# Tuning a minibinder against a RelE/ParE family toxin

The target is a type II toxin-antitoxin system RelE/ParE family toxin from a Myxococcales bacterium: MASLAILDEAAEEVVAAAEYIEEEREGYGRLFLNEYGDKLTQVARFPQSGARLQRRVAGLELRAFSLKRFPYTVVVAVQEGRSVIIAVAHMSREPGYWRDRLDETSS

The starting design is a 69-residue minibinder: MALSVILEGVDSPEEIVKEARRIAEEFWGEPLPPFDVEKIDKPKVEIDGYKILTLPSYKGEPLYINLKN

This is the structural model for those sequences.
């Protein structure tokens, strides 16, 4: 069992991605969700294993956990031992489009 | 801020609720509010046995439950 803080926007991106992928090719939405779940477990257990996206922003360490078979990256903000998923970003999106969400991680 | 949880091999509504309550208390320090059984019966996502449920919280943010079966 793994549990992790997540922004609503990121959770909605997971739902949208899974539905889109499944609609494009039956069965592939489940494969996406399997990989997403594995990334959540990785983030929960090894938050420092993600690729560092950039130097700290607003005192937050940003890490990227890219899926292997799908063009999506789980973007995580790490601070004081807490990890928050701020985006599940399709690679075609403008890099850093989620930056304004960082204000929400201080809740 | 919402919370996302992965439960593996958990299939009964009773067990789902038990785990959800435990997690809400651990991470938010709050019990779960009462909620309609529809939240479990009609998942936000259901693809090939993988489900994502959304449960309310007293924090005003949902608890996202990923049922990986």
């Amino acid at each position: 069992m793994a549990s992790l803080a997540i922004l609503d926007e990121a959770a909605e991106e997971v739902v949208a991605a899974a539905e889109y992928i499944e609609e494009e090719r039956e069965g592939y939405g489940r494969l996406f969700l399997n990989e997403y779940g594995d990334k959540l477990t990785q983030v929960a257990r090894f938050p420092q294993s993600g690729a560092r996206l950039q130097r700290r922003v607003a005192g937050l360490e940003l890490r990227a956990f890219s899926l292997k078979r799908f063009p999506y990256t789980v973007v995580v903000a790490v601070q004081e031992g807490r990890s928050v998923i701020i985006a599940v970003a399709h690679m075609s999106r403008e890099p850093g489009y989620w930056r304004d969400r960082l204000d929400e991680t201080s809740s | 801020m919402a919370l996302s949880v992965i439960l593996e091999g958990v299939d009964s509504p009773e067990e789902i609720v038990k785990e959800a309550r435990r997690i809400a208390e651990e991470f938010w320090g709050e019990p779960l509010p009462p909620f309609d059984v529809e939240k479990i019966d009609k998942p936000k996502v259901e693809i090939d046995g993988y489900k994502i449920l959304t449960l309310p919280s007293y924090k005003g943010e949902p608890l996202y439950i990923n049922l990986k079966n």

The site comprises the target's opening strand, around Ala2 to Ile6, and helical surfaces from Asp8 to Glu22 and Gly29 to Thr41. The binder's first strand pairs with that target strand, while its other strands face the helices.

All structures and outcomes here come from computation, and none from experiment. Each trial changes the binder and is compared with the baseline, the best design so far.

## Trial 1: valine in place of Ile47, lysine in place of Tyr50, leucine in place of Tyr64

Q: For predicted binding, is this variant an upgrade or a downgrade?

A: A large downgrade, with no reliable bound structure. In the baseline, binder Ile47 and Tyr50 cover target Arg30 and Leu33, and binder Tyr64 hydrogen-bonds to target Asp8. All three strand positions change together, so none can be singled out.

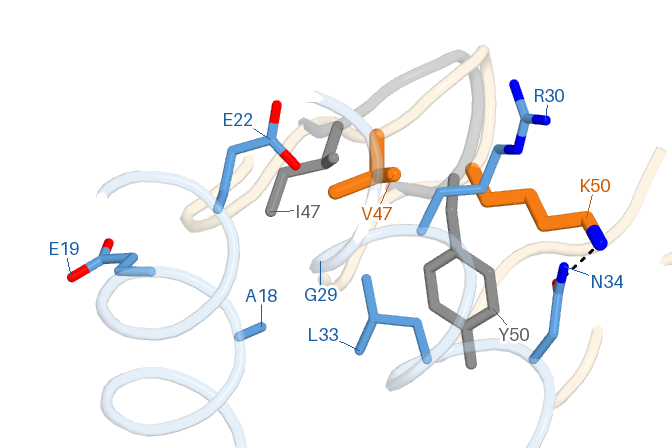
Valine in place of Ile47 and lysine in place of Tyr50 near target Arg30 and Leu33, with old side chains gray, new ones orange and target residues blue. These views use one predicted model apiece and draw its polar contacts as dashes; the text follows the consensus of the predictions, so the two can differ.

## Trial 2: tyrosine in place of Leu7, histidine in place of Phe27

Q: Quick check on the prediction for Tyr7 with His27: gain, loss, or wash?

A: A heavy loss. Binder Tyr7 still meets target Met1, but His27, in the binder's helix, loses the phenylalanine's contact with target Ser3. The smaller, more polar ring may be responsible, though the tyrosine could also contribute.

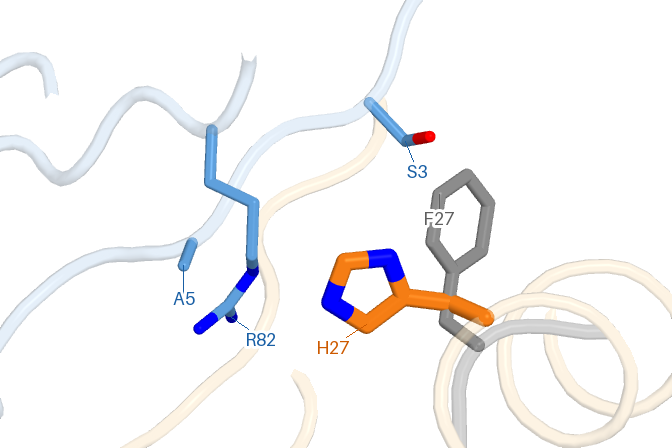
Histidine in place of Phe27, with target Ser3, Ala5 and Arg82.

## Trial 3: leucine in place of Val45

Q: Is predicted binding enhanced by the Leu45 variant?

A: Yes, enhanced. From the binder's second strand, valine packs only against target Val15, whereas leucine also reaches Glu19 and Leu33. The longer side chain probably fills hydrophobic space between the target helices. Leu45 enters the baseline.

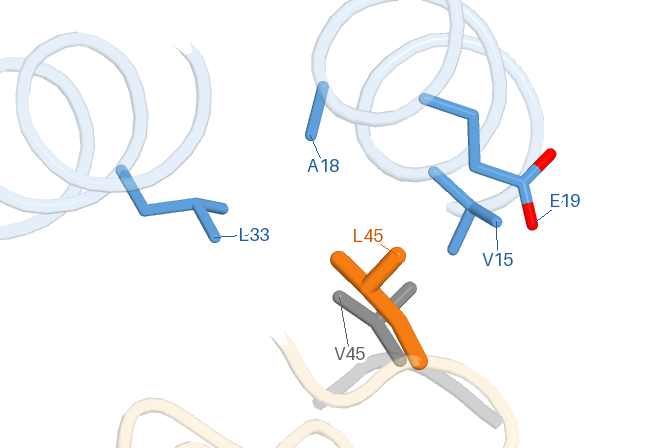
Leucine in place of Val45, with target Val15, Ala18, Glu19 and Leu33.

## Trial 4: glutamine in place of Lys68

Q: Would Gln68 be expected to help or hurt the interaction?

A: Neither, really. This fourth-strand position gives up a salt bridge to target Asp38 and only grazes target Arg30 and Asn34. Binder Asn69 also loses its hydrogen bond to target Arg30. Both links appear dispensable, but the baseline keeps lysine.

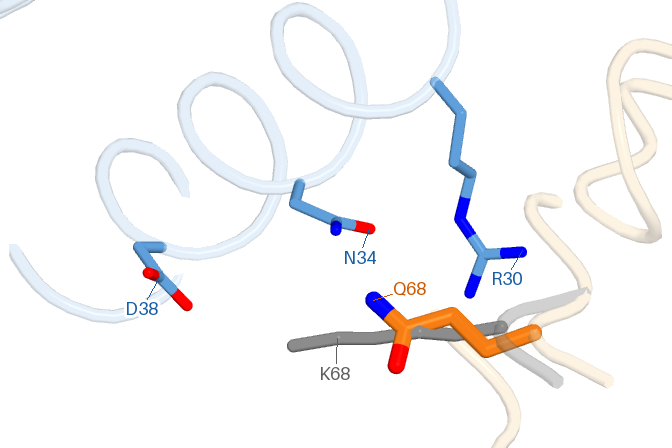
Glutamine in place of Lys68, with target Arg30, Asn34 and Asp38.

## Trial 5: aspartate in place of Tyr50

Q: For modelled binding, is Asp50 an upgrade or a downgrade?

A: A downgrade. From the binder's third strand, aspartate gains a salt bridge to target Arg30 but loses tyrosine's packing on target Leu33, which binder Ile47 also stops touching. Covering that leucine seems to be worth more than pairing charges.

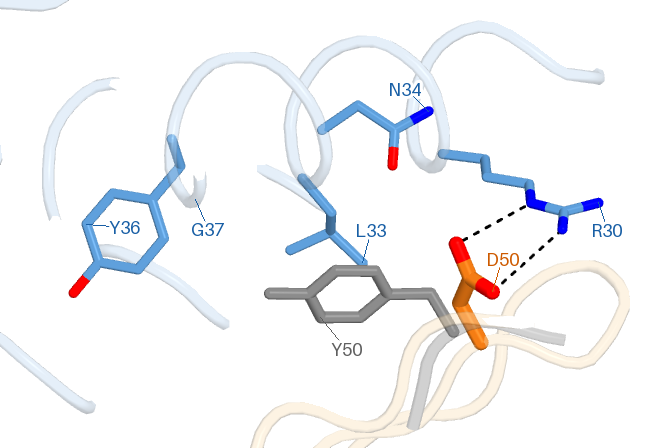
Aspartate in place of Tyr50, with target Arg30 and Leu33.

## Trial 6: isoleucine in place of Ala2, aspartate in place of Ile47

Q: Are Ile2 and Asp47 together a predicted gain, loss, or wash?

A: A large loss, leaving no trustworthy pose. Binder Ile47 normally nestles among target Ala18, Glu22, Gly29, Arg30 and Leu33, where burying a charge would likely be costly. Added bulk at binder position 2, which pairs with target Ile6, may also matter.

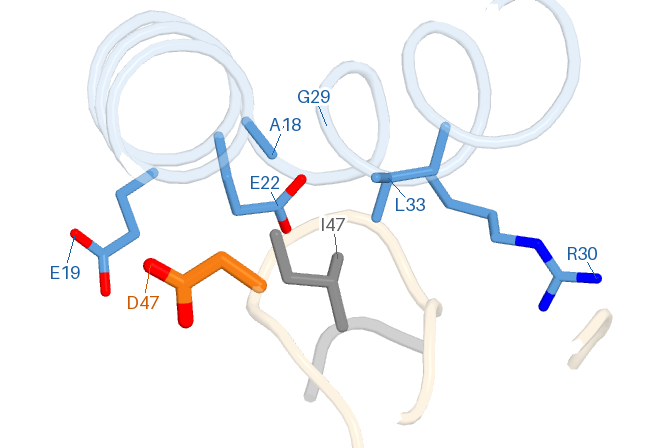
Aspartate in place of Ile47, laid onto the earlier design's pose, with target Ala18, Glu22, Arg30 and Leu33.

## Trial 7: glutamate in place of Ala2, glutamate in place of Asn69

Q: Is computed binding enhanced by the Glu2 and Glu69 variant?

A: No, greatly diminished. Both positions keep their backbone hydrogen bonds. Binder Glu2 adds one to the backbone of target Asp8, but also brings two negative charges together. Repulsion is a plausible cause, although the change at the binder's tail is not tested separately.

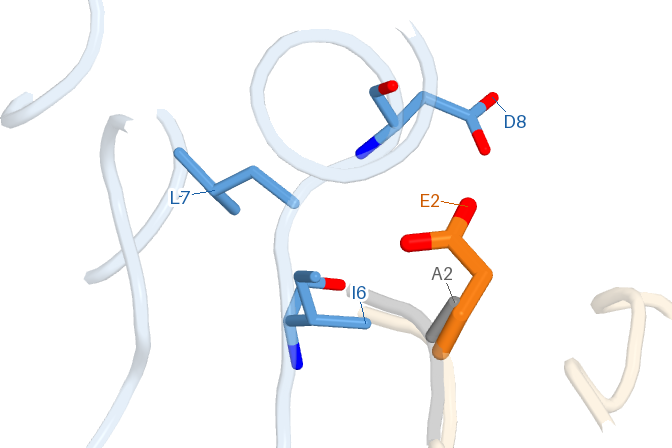
Glutamate in place of Ala2, with target Ile6, Leu7 and Asp8.

## Trial 8: asparagine in place of Leu45

Q: Would Asn45 help or hurt the predicted interaction?

A: Hurt, and badly: the binder has no convincing placement. Asparagine is near leucine in size but polar, so the patch around target Val15 and Leu33 appears to need a hydrophobic partner.

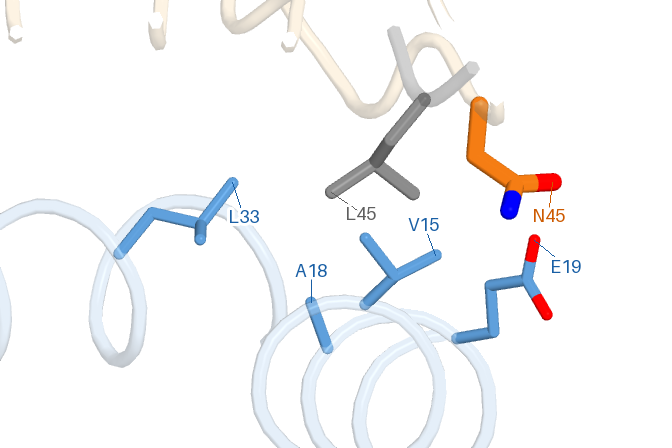
Asparagine in place of Leu45, with target Val15, Glu19 and Leu33.

## Trial 9: lysine in place of Leu3, threonine in place of Tyr50

Q: For expected binding, is Lys3 with Thr50 an upgrade or a downgrade?

A: A steep downgrade. Binder Lys3 only brushes the target strand, where leucine packed on Ser3 and Leu4. Binder Thr50 keeps target Leu33 but lets go of Arg30. A new salt bridge from binder Asp48 to that arginine evidently cannot offset the combined damage.

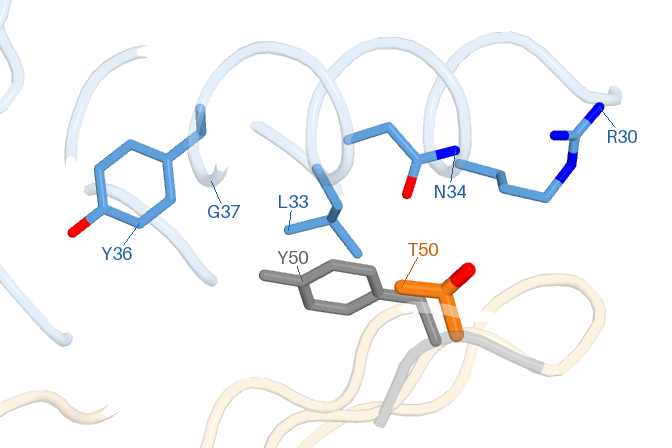
Threonine in place of Tyr50, with target Arg30 and Leu33.

## Trial 10: glutamate in place of Ser4, lysine in place of Leu7, glutamine in place of Asp48

Q: Checking the prediction for this trio: gain, loss, or wash?

A: A severe loss, with no dependable complex. In the baseline, binder Ser4 pairs with target Leu4, binder Leu7 touches target Met1, and binder Asp48 holds target Arg30. New charges along the pairing strand may be disruptive, but the loop change could be too.

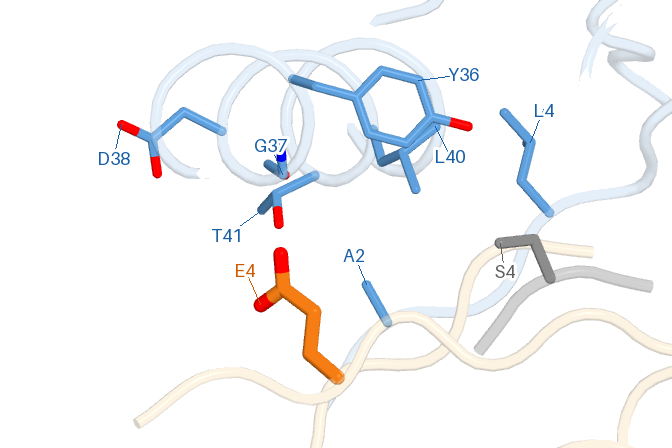
Glutamate in place of Ser4, laid onto the earlier design's pose, with target Leu4, Gly37 and Leu40.

## Trial 11: arginine in place of Lys44

Q: Is predicted binding enhanced by the Arg44 variant?

A: No, essentially unaltered. On the binder's second strand, arginine preserves the salt bridge to target Glu12 and drops the contact with target Val15. Either positive side chain seems adequate, and lysine stays.

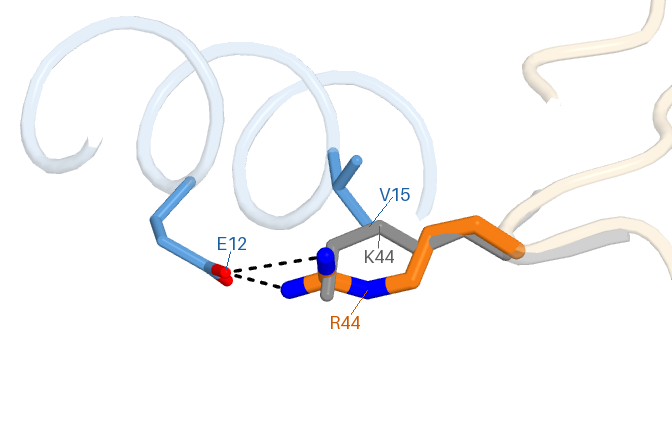
Arginine in place of Lys44, with target Glu12 and Val15.

## Trial 12: leucine in place of Ile6, glutamate in place of Ile23, phenylalanine in place of Tyr58

Q: Would these changes be expected to help or hurt binding?

A: Help. Binder Leu6 keeps the backbone pairing with target Ala2 and the packing on Gly37, but loses Leu40. Glu23, in the binder's helix, only skims target Met1, and binder loop position 58 has no lasting contact before or after. The contacts do not explain the gain. All three changes join the baseline.

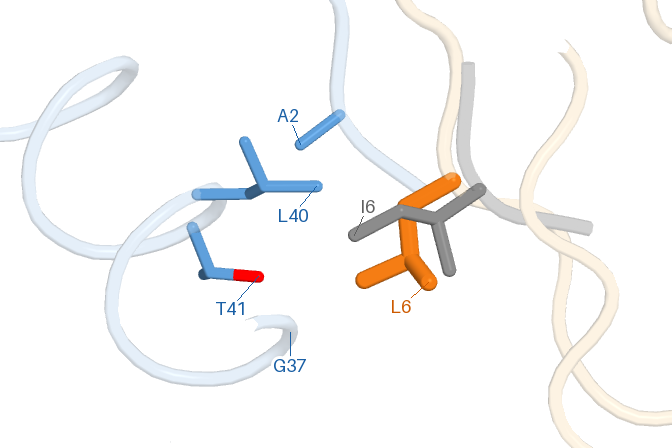
Leucine in place of Ile6, with target Ala2, Gly37 and Leu40.

## Trial 13: glutamate in place of Lys39, tryptophan in place of Tyr64

Q: For predicted binding, is Glu39 with Trp64 an upgrade or a downgrade?

A: Neither; a sideways move. Binder Trp64 retains the hydrogen bond to target Asp8 and packing on Ala11, while trading Ile6 for Glu12. Binder loop position 39 makes no steady contact either way. Neither change is kept.

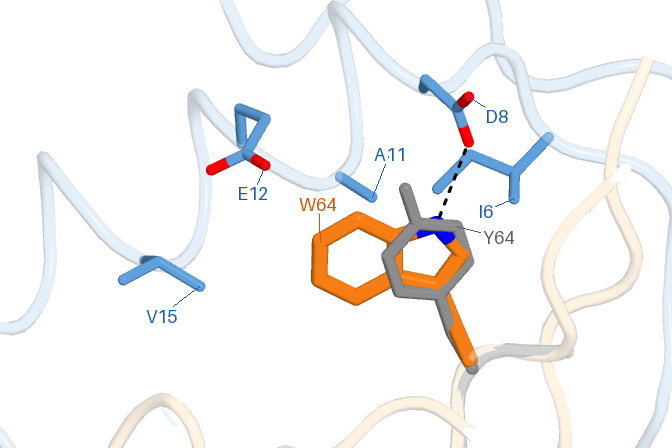
Tryptophan in place of Tyr64, with target Ile6, Asp8, Ala11 and Glu12.

## Trial 14: glutamine in place of Glu23, valine in place of Gly49

Q: Quick check on modelled binding with Gln23 and Val49: gain, loss, or wash?

A: A major loss, and the pose becomes uncertain. Both original residues hardly touch the target, so contacts explain little. Binder Gly49 lies in the loop between Ile47 and Tyr50, and valine may resist a turn that glycine allows, though this pair cannot establish that.

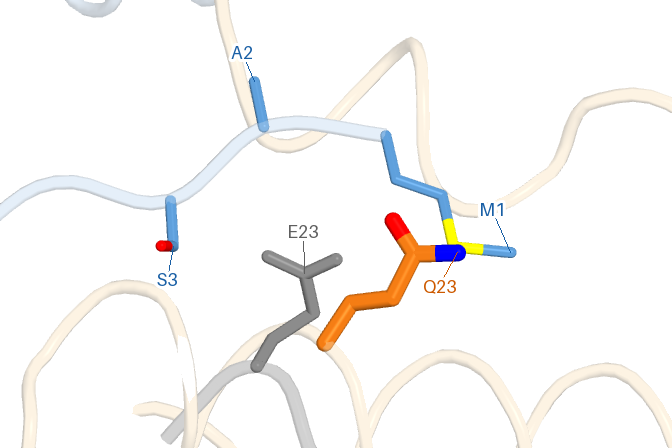
Glutamine in place of Glu23, laid onto the earlier design's pose, with target Met1, Ala2 and Ser3.

## Trial 15: alanine in place of Ser4, tryptophan in place of Tyr64

Q: Is computed binding enhanced by the Ala4 and Trp64 variant?

A: Yes, enhanced. Binder Ala4 keeps serine's pairing with target Leu4 and packing on Ile6. Binder Trp64 again meets target Asp8, Ala11 and Glu12, and binder Ile52 gains target Val15. Since tryptophan brought no gain alongside Glu39, alanine's fit in a nonpolar spot may matter, but neither change is tested alone. Both are carried forward.

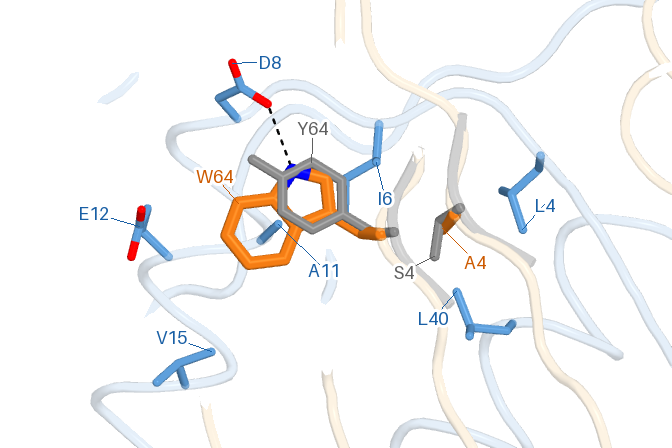
Alanine in place of Ser4 and tryptophan in place of Tyr64, with target Leu4, Ile6, Asp8, Ala11 and Glu12.

## Trial 16: lysine in place of Glu23

Q: Would Lys23 help or hurt the modelled interaction?

A: Neither, really. Lysine packs on target Met1, which glutamate only skims. Tolerance of a charge reversal suggests that this helix position is peripheral, and adds to the suspicion on Val49 in trial 14. Glutamate remains.

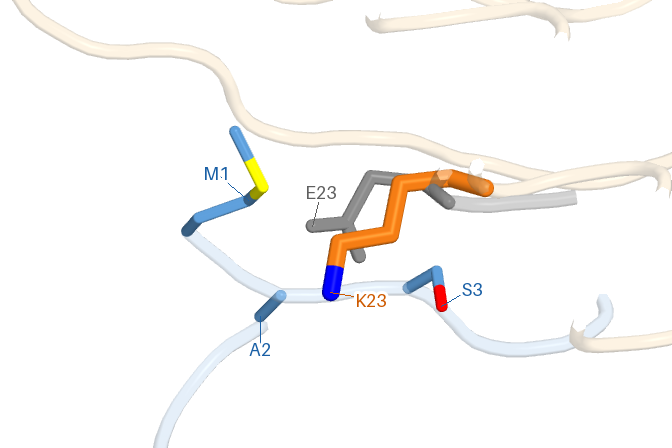
Lysine in place of Glu23, with target Met1, Ala2 and Ser3.

## Trial 17: leucine in place of Asp48

Q: For predicted binding, is Leu48 an upgrade or a downgrade?

A: A sharp downgrade, with no credible pose. Binder Asp48 sits near the like charge of target Glu22, but it also packs on target Arg30 and shares a backbone hydrogen bond with it. Aspartate probably suits both that arginine and the loop's shape well enough to outweigh any repulsion.

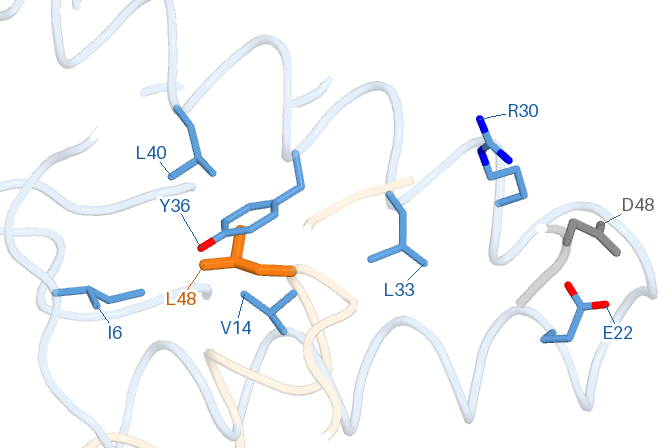
Leucine in place of Asp48, laid onto the earlier design's pose, with target Glu22, Arg30 and Leu33.

## Trial 18: isoleucine in place of Ala2, lysine in place of Ile47, methionine in place of Pro62

Q: Is this combination a computed gain, loss, or wash?

A: A large loss, without a reliable complex. Binder Lys47 puts a charge where isoleucine packed against target Ala18 and Leu33, and binder Ile2 may crowd target Ile6. Binder Pro62 only grazes target Asp8 but could shape the fourth strand. The blame cannot be divided.

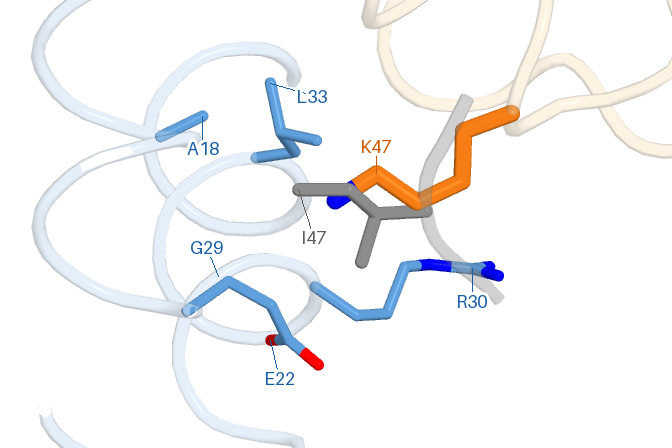
Lysine in place of Ile47, laid onto the earlier design's pose, with target Ala18, Glu22 and Leu33.

## Trial 19: tryptophan in place of Val5, tyrosine in place of Ile47

Q: Is predicted binding enhanced by the Trp5 and Tyr47 variant?

A: No, much diminished, and no pose is convincing. Tyrosine may be too bulky for the space beside target Ala18 and Gly29. Binder Val5 makes little target contact, but tryptophan there could disturb the binder's own fold.

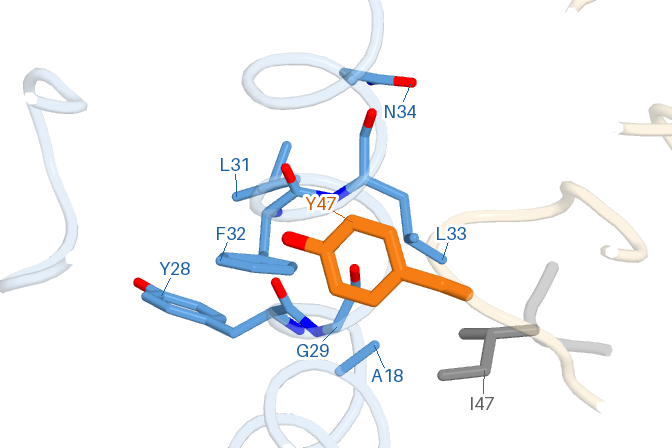
Tyrosine in place of Ile47, laid onto the earlier design's pose, with target Ala18, Gly29 and Leu33.

## The resulting design

The best design comes from trial 15: MALAVLLEGVDSPEEIVKEARREAEEFWGEPLPPFDVEKIDKPKLEIDGYKILTLPSFKGEPLWINLKN

It carries Ala4, Leu6, Glu23, Leu45, Phe58 and Trp64. It is predicted to bind far better than the starting design, with a confidently modelled interface.

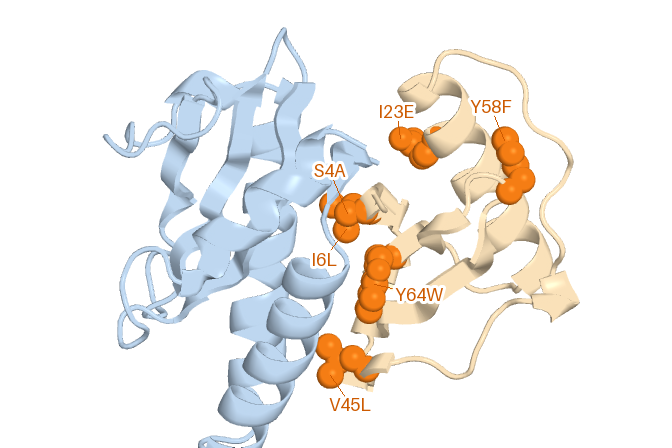
The whole final complex, with the target pale blue, the binder pale orange and side chains that differ from the start as orange spheres.

## What this target wants from a binder

The predictions favor hydrophobic cover over the target's helices. Binder position 45 has the clearest evidence: against target Val15 and Leu33, leucine beats valine, and polar asparagine does poorly. Binder Tyr50 outperforms aspartate over target Arg30 and Leu33. Binder Ile47 looks worth keeping, since every variant replacing it fares far worse, although each carries other changes. Between them, the loop favors Asp48 and possibly Gly49.

Along the target's opening strand, the predictions favor backbone pairing through binder positions 2, 4 and 6, with small side chains at 2 and 4 and leucine at 6. Nonpolar binder Leu3, Leu7 and Phe27 add packing, and an aromatic hydrogen-bond donor at binder position 64 suits target Asp8 and Ala11.

Binder positions 23, 44 and 68 tolerate the single changes tried. The predictions argue against trading hydrophobic packing for a salt bridge and, more tentatively, against charging the pairing strand or adding an acid beside target Asp8.